The target was the HigA family addiction module antidote protein from Lactobacillaceae.

Target sequence: MRKIPTTKIGEVLTDEFMKPLGISEDSLATKLNIPTDKVKSILQDNLVITPDLSARLGRLFGVSRNYFLKLQEDIIRRKTTDQL

Starting antibody Fv, with heavy (HC) and light (LC) chains each numbered sequentially: VH: EVQLVQSGAEVKKPGESLKISCKGSGYGLFYQWVGWVRQMPGKGLEWMGVIAPFDSNIRYSPSFQGQVTISADKSISTAYLQWSSLKASDTAMYYCARELFFGENGRRTAKIYVWGKGTTVTVSS VL: QSVLTQPPSASGTPGQRVTISCSGSSSNFGDTDFYWYQQLPGTAPKLFIYRDNKRPSGVPDRFSGSKSGTSASLAISGLRSEDEADYYCAAWDNSLDEEVFGTGTKVTVL

Predicted starting complex, target first:
Amino acid sequence: MRKIPTTKIGEVLTDEFMKPLGISEDSLATKLNIPTDKVKSILQDNLVITPDLSARLGRLFGVSRNYFLKLQEDIIRRKTTDQL
Amino acid sequence: EVQLVQSGAEVKKPGESLKISCKGSGYGLFYQWVGWVRQMPGKGLEWMGVIAPFDSNIRYSPSFQGQVTISADKSISTAYLQWSSLKASDTAMYYCARELFFGENGRRTAKIYVWGKGTTVTVSS
Amino acid sequence: QSVLTQPPSASGTPGQRVTISCSGSSSNFGDTDFYWYQQLPGTAPKLFIYRDNKRPSGVPDRFSGSKSGTSASLAISGLRSEDEADYYCAAWDNSLDEEVFGTGTKVTVL
Repeated sequence: MRKIPTTKIGEVLTDEFMKPLGISEDSLATKLNIPTDKVKSILQDNLVITPDLSARLGRLFGVSRNYFLKLQEDIIRRKTTDQL
Repeated sequence: EVQLVQSGAEVKKPGESLKISCKGSGYGLFYQWVGWVRQMPGKGLEWMGVIAPFDSNIRYSPSFQGQVTISADKSISTAYLQWSSLKASDTAMYYCARELFFGENGRRTAKIYVWGKGTTVTVSS
Repeated sequence: QSVLTQPPSASGTPGQRVTISCSGSSSNFGDTDFYWYQQLPGTAPKLFIYRDNKRPSGVPDRFSGSKSGTSASLAISGLRSEDEADYYCAAWDNSLDEEVFGTGTKVTVL
């Protein structure tokens, strides 16, 4: 059984979505209609993903509206398990 | 970098079932859409459909809807393409690929940036 | 019905510039980005151009893409023997909600 590495939401968003699409922080902020500082906070894992933000990200990246909420919950669960 | 490892070549008879696999290294398949593309011998590329394993979202090309089943097991980072009853016309190379979608206001564009090496399926009497 | 049309072949001598067209209807492809894939004989396709004119890391800058209306073009400057391959454009059909590959162009280096 292989252990899945602990992943941060900012790392997933940067490496699996933004970089392959060539999307900058400023472009993401414009597309989400939120300040660039808020985008930076999300990418640094300093901001909790809200249902509204998850819905906006899902629409933008073609995943379900709950995708990033579920990802956030899953990452928290993995951290708790790994610490035990 | 992320790799996609596809199952080996298959030689089958008409009417048999088949399930081929595509396994992602690292966490590549966990977060992204996995697409399937058919290429019949000497022909071009045909998009079959796509699955997002993490949220169980599946989308089929109208031409392949009901002809194949796309599925995934996210716990082992593996996507599948499956036939219940093969036909000789299913003889082809089948690629899995990572796809990304991007768009605004319901409009989408799709990018395929990582391709598996393909699985050859031969269906003959 | 939804088709991205490419010339079936194109050729050039080493050092020449070769261009490949890709055209589709405005009703299906008017608001979409175009992608280009190279398929060397016996291998899987590889992304060469994304979002009309961008190159992934590792693709030589002698490959360039452009778009005008619902038509896209791939240009190969300084043609080399290793460029002999099939080239496919691709775009999302926003009317049928599916990805469509072009008919394909075989590039031959003379």

Every structure and binding outcome described here was computed rather than measured.

## Candidate 1

The first candidate was HC Y31E+F54L+F102Y. In CDR-H1, Y31 had rested against target V12 and L71, hydrogen-bonding to Y67 through its backbone and also to R78. In CDR-H2, F54 had met target Y67, K70 and L71, while CDR-H3's F102 lay among target L21, I23, K31, L60 and F61.

The predicted verdict was destabilizing for binding, relative to the start. No reliable pose emerged. Removing two rings from largely nonpolar surfaces may have hurt, but no substitution could be blamed individually.

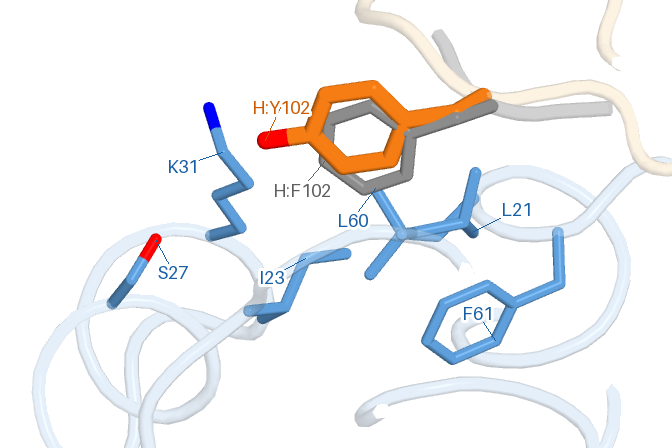
HC F102Y is shown with target L21, I23, K31, L60 and F61, the old side chain gray, the new one orange and target residues blue. Only one of the repeated predictions is pictured each time, with dashes for its possible hydrogen bonds; the text follows the consensus of the predictions, so the two can differ.

## Candidate 2

HC F30P+Y31W+R98G+F102Y revisited Y31 and F102. F30 had grazed target D74 and R78, and R98, in CDR-H3, had formed a salt bridge with target E16.

In the prediction, this combination appeared to compromise binding severely. Its placement was uncertain. Glycine could not preserve the salt bridge, and proline might have distorted CDR-H1.

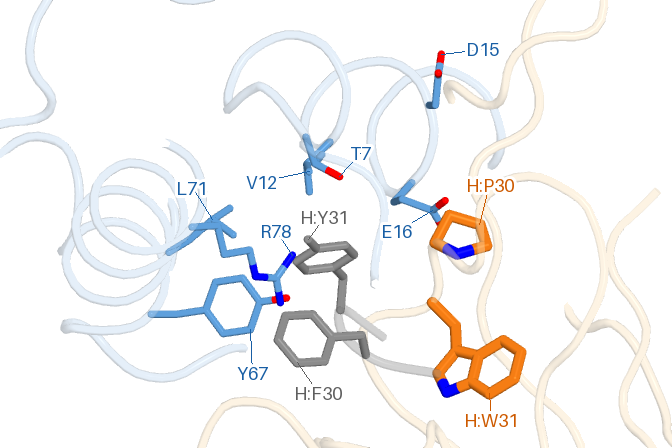
HC Y31W+F30P is laid onto the earlier pose, near target V12, Y67, L71 and R78.

## Candidate 3

Next came HC D55F+E104Y+Y113R. D55 had hydrogen-bonded to target S64 and leaned on Y67. In CDR-H3, E104 had paired with target K31, and Y113 had covered target P20.

Predicted binding after these substitutions was sharply reduced. The complex could not be modelled with confidence, but replacing both acids with rings plausibly sacrificed their polar partnerships.

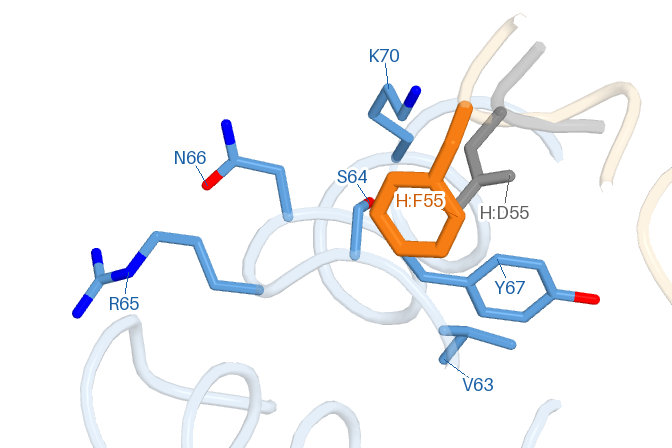
HC D55F is laid onto the earlier pose, near target S64, Y67 and K70.

## Candidate 4

HC Y31H+Q32K+W33R+D55N again altered Y31 and D55. Q32 had touched target E16 and hydrogen-bonded to its backbone, while W33 lay against target G62 and V63.

The modelled complex formed less readily, and without a dependable pose. Putting charged arginine where tryptophan had covered uncharged residues was one possible cause among several.

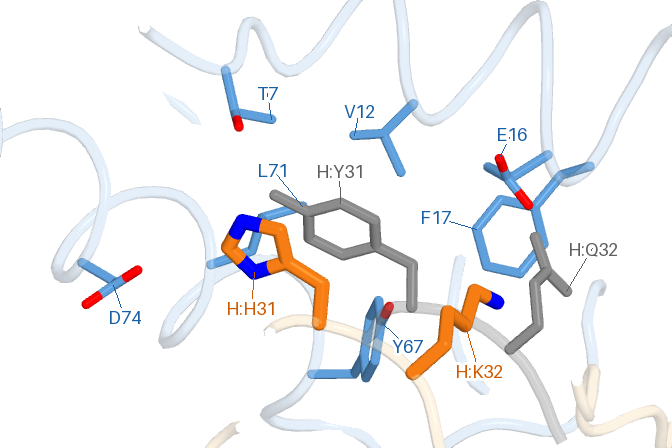
HC Y31H+Q32K is shown near target V12, E16, Y67 and L71.

## Candidate 5

HC Y31F removed only the hydroxyl from the ring that sat against target V12 and L71 and reached R78.

Predicted recognition of the target was about equal to that of the running best, still the starting design. Phenylalanine kept the nonpolar contacts and the backbone bond to target Y67 but lost the R78 bond, suggesting that the hydroxyl was dispensable.

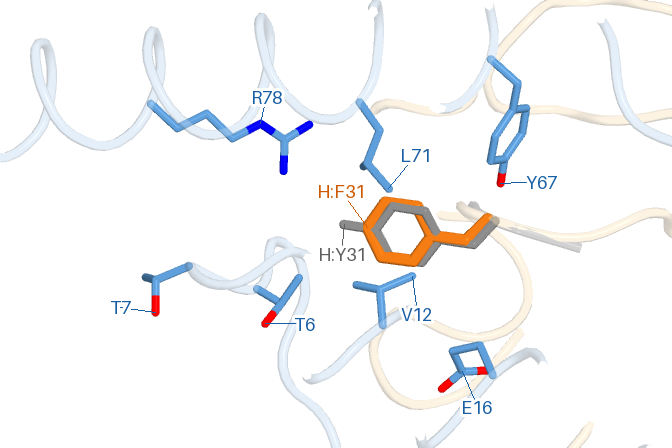
HC Y31F is shown with target V12, Y67, L71 and R78.

## Candidate 6

HC Y31K+F54L+L100V+F101V changed both rings beside target L71 and two CDR-H3 residues. L100 had contacted target F17, P20 and L21, whereas F101 had only skimmed target L21 and L60 through G62.

The computed verdict was destabilizing, with no trustworthy pose. As in candidate 1, HC positions 31 and 54 lost their rings together, a possible shared cause.

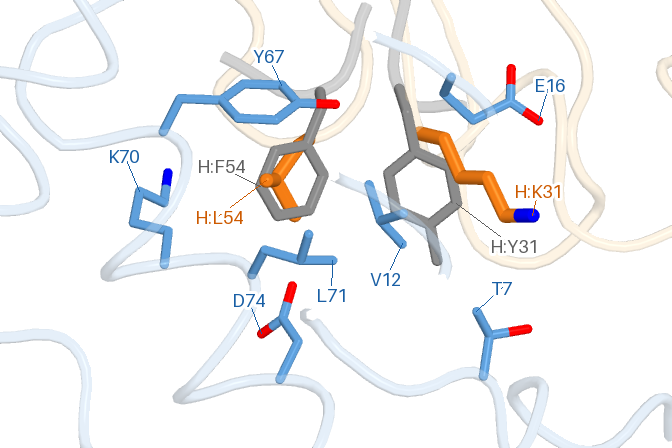
HC Y31K+F54L is shown with target V12, Y67, K70 and L71.

## Candidate 7

HC L100A+F102W+G103N reworked CDR-H3. L100 and F102 had flanked target L21, and G103 had made a backbone-to-backbone hydrogen bond with target L60.

The trio appeared to boost predicted binding and became the running best. A100 touched only target L21, while W102 retained all of phenylalanine's partners. N103 kept the backbone bond, rested against target R59 and L60, and hydrogen-bonded to the R59 backbone. Elsewhere, HC Y31 gained a hydrogen bond to target D74, and HC D55 a salt bridge to target K70. The larger ring and added polar contacts may both have helped, though this candidate could not separate them.

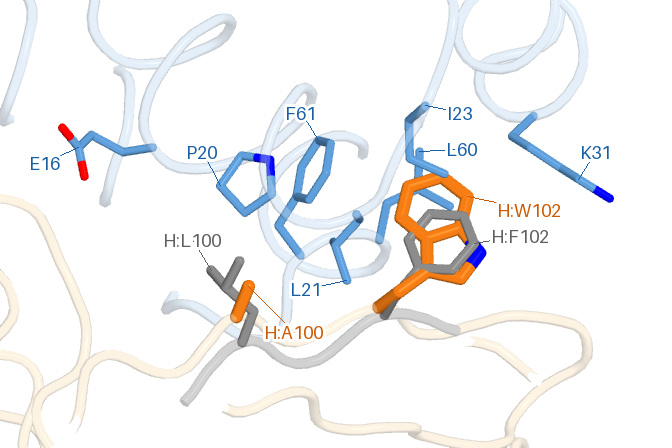
HC F102W+L100A is shown with target P20, L21, I23, K31, L60 and F61.

## Candidate 8

HC G28N added a side chain to a CDR-H1 position that had only brushed target E16.

Predicted binding was essentially unchanged, so the substitution was not kept. Asparagine's contact was just as faint, consistent with a peripheral position.

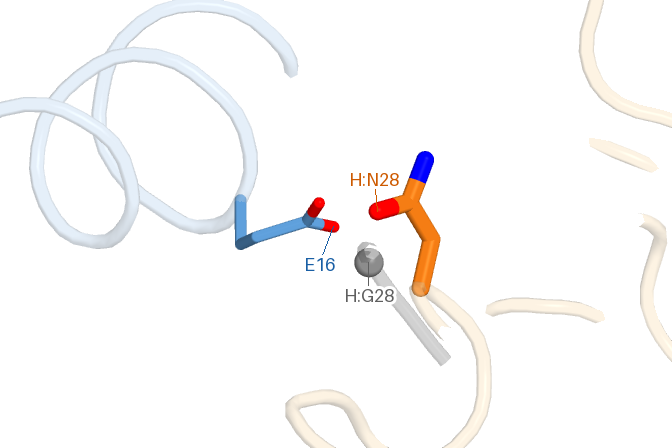
HC G28N is shown beside target E16.

## Candidate 9

HC R108Y replaced a CDR-H3 arginine that had made glancing contact with target G62.

The modelled complex formed about as readily, and the running best stood. Tyrosine settled against target G62 and HC N105 gained a hydrogen bond to target K31, but HC Y31 lost its bond to target D74. These shifts may have offset one another.

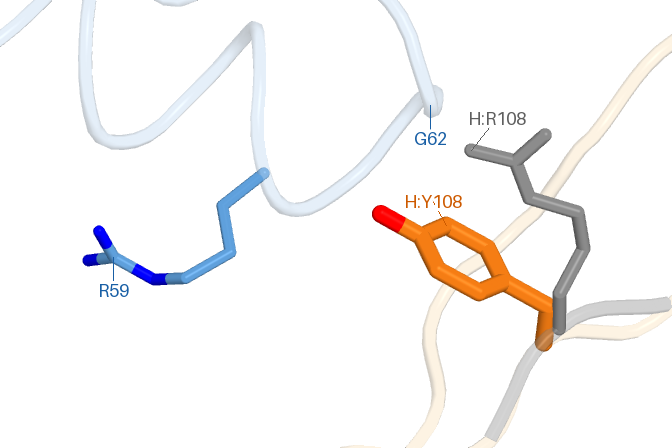
HC R108Y is shown with target R59 and G62.

## Candidate 10

This candidate combined HC F101L+N103P+Y113I with the framework substitution LC Y50F. HC F101 and LC Y50 had both grazed target L21, HC N103 had bonded to the backbone of target R59 and L60, and HC Y113 had covered target P20.

Predicted recognition was far poorer than in the running best, and the pose was unresolved. Proline lacks both a backbone NH and asparagine's amide, making it a plausible but unproven culprit.

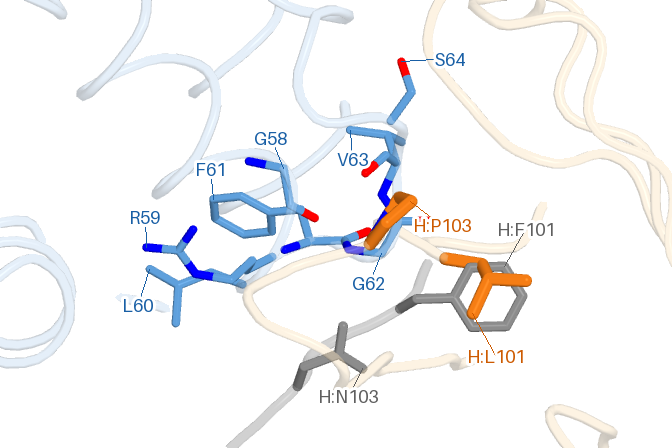
HC N103P+F101L is laid onto the earlier pose, near target R59, L60, F61 and G62.

## Candidate 11

HC K111Q changed a CDR-H3 lysine that had lain along target P20 and L21 and hydrogen-bonded to the P20 backbone.

The predicted verdict was strongly destabilizing. No credible pose was available to explain it. Glutamine may have offered too little nonpolar surface to these hydrophobic residues.

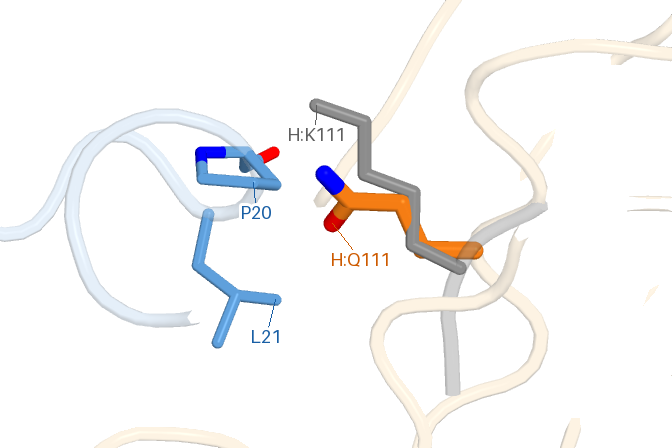
HC K111Q is laid onto the earlier pose, beside target P20 and L21.

## Candidate 12

HC Y31M put a flexible chain in place of the ring, which in the running best touched target V12 and L71 and hydrogen-bonded to Y67 and D74.

The substitution appeared to compromise predicted binding. Methionine kept target L71 and the backbone bond to Y67 but missed V12 and D74. HC D55 also lost its salt bridge to target K70, although LC Y50 gained contact with target L21. Given phenylalanine's earlier neutral result, the ring's reach to target V12 probably mattered more than the hydroxyl.

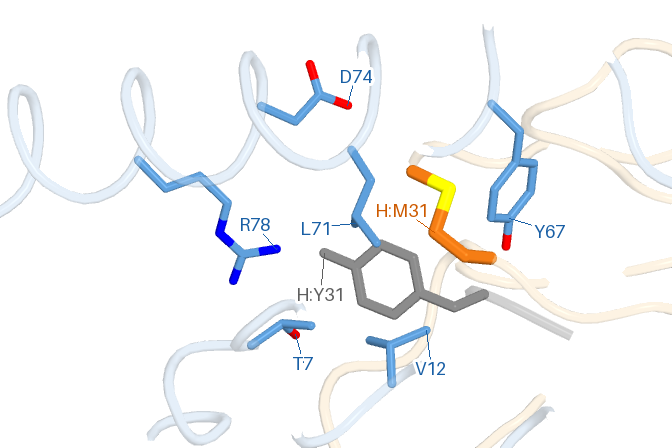
HC Y31M is shown with target V12, Y67, L71 and D74.

## Candidate 13

HC Q32G removed a side chain that, in the running best, only skimmed target E16.

Predicted binding was greatly improved, and this became the running best. Glycine touched target E16 just as lightly, so contacts did not explain the gain. It may have relieved crowding or let CDR-H1 adopt a more suitable shape.

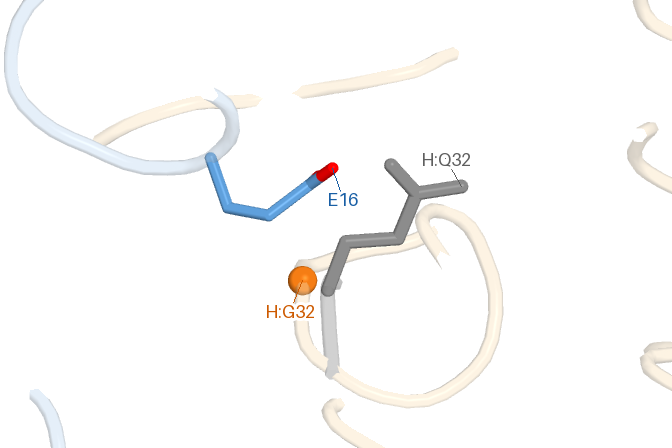
HC Q32G is shown beside target E16.

## Candidate 14

HC G28D+F30T+N57D+K111I spanned all three heavy-chain CDRs. G28, F30 and N57 had brushed target E16, R78 and G62, respectively, while K111 still lay along target P20 and L21, bonded to the P20 backbone.

The modelled complex formed more readily, and all four substitutions were carried forward. D28 remained marginal, and T30 and D57 made no lasting contact. I111 touched target L21 without the hydrogen bond. HC A100 now reached target P20, LC Y50 met target L21, and LC R51 bonded to the L21 backbone. Tolerance of isoleucine, unlike glutamine, suggested that nonpolar surface mattered more than charge at HC position 111, though the other substitutions clouded the comparison.

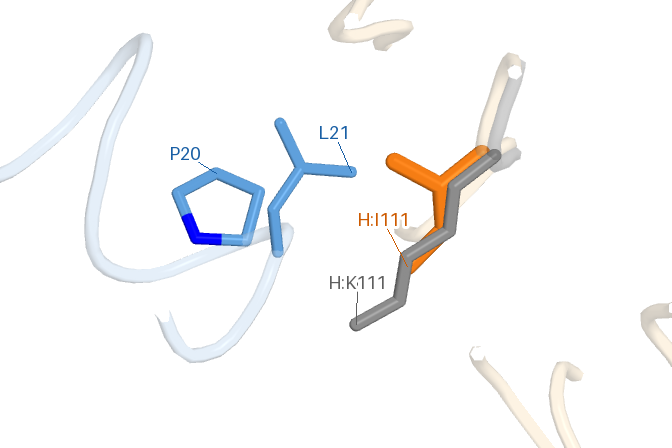
HC K111I is shown with target P20 and L21.

## Candidate 15

In HC W102F+E104D+R108Y, the outgoing W102 had occupied the patch around target L21 and L60, E104 had paired with target K31, and R108 had grazed target G62.

Predicted recognition was about equal to that of the running best, so nothing was kept. F102 and D104 preserved their predecessors' contacts, suggesting that either ring and either acid could serve. Y108 made no persistent contact. HC T109 gained contact with target L21, while HC N103 lost its bond to target R59 and its packing against L60.

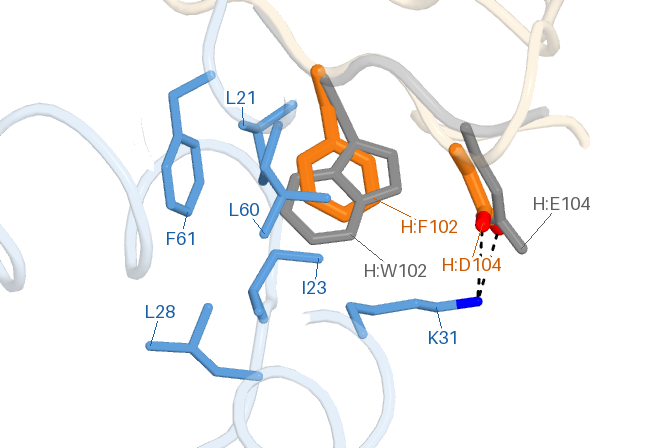
HC W102F+E104D is shown with target L21, I23, K31, L60 and F61.

## The overall best and the target's preferences

Candidate 14 was the overall best, with a confidently modelled interface and far better predicted binding than the start. It carried HC G28D+F30T+Q32G+N57D+L100A+F102W+G103N+K111I.

Final sequence: VH: EVQLVQSGAEVKKPGESLKISCKGSGYDLTYGWVGWVRQMPGKGLEWMGVIAPFDSDIRYSPSFQGQVTISADKSISTAYLQWSSLKASDTAMYYCAREAFWNENGRRTAIIYVWGKGTTVTVSS VL: QSVLTQPPSASGTPGQRVTISCSGSSSNFGDTDFYWYQQLPGTAPKLFIYRDNKRPSGVPDRFSGSKSGTSASLAISGLRSEDEADYYCAAWDNSLDEEVFGTGTKVTVL

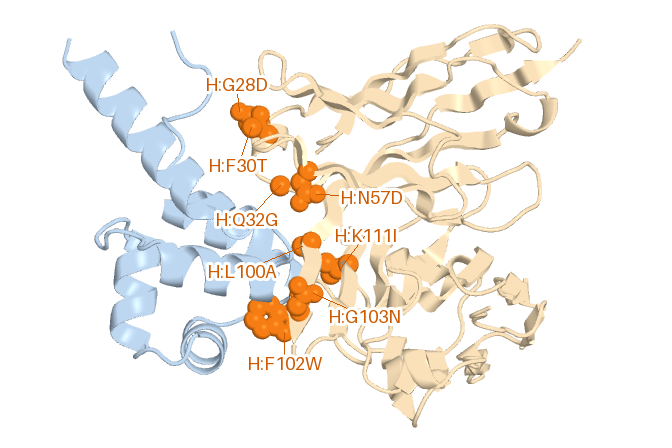
The whole final complex is shown with the target pale blue, the binder pale orange and side chains differing from the start as orange spheres.

The predictions favored covering two largely nonpolar patches. Around target P20, L21, I23, L60 and F61, that meant tryptophan or phenylalanine at HC 102, supported by HC A100, I111 and Y113 and by LC Y50. Around target V12, Y67 and L71, it meant tyrosine or phenylalanine at HC 31 alongside HC F54, with HC W33 nearby on target V63.

Favored designs also retained polar partners: HC R98 for target E16, an acid at HC 104 for target K31, HC D55 for target S64, and HC N103 for the backbone of target R59 and L60. None of these was tested alone. The clearest isolated gain came from glycine at HC 32.

The predictions argued against methionine at HC 31 and glutamine at HC 111. Less certainly, because the substitutions came in groups, they discouraged stripping the aromatic rings beside target L71, removing the charged partners, or putting proline at HC 103.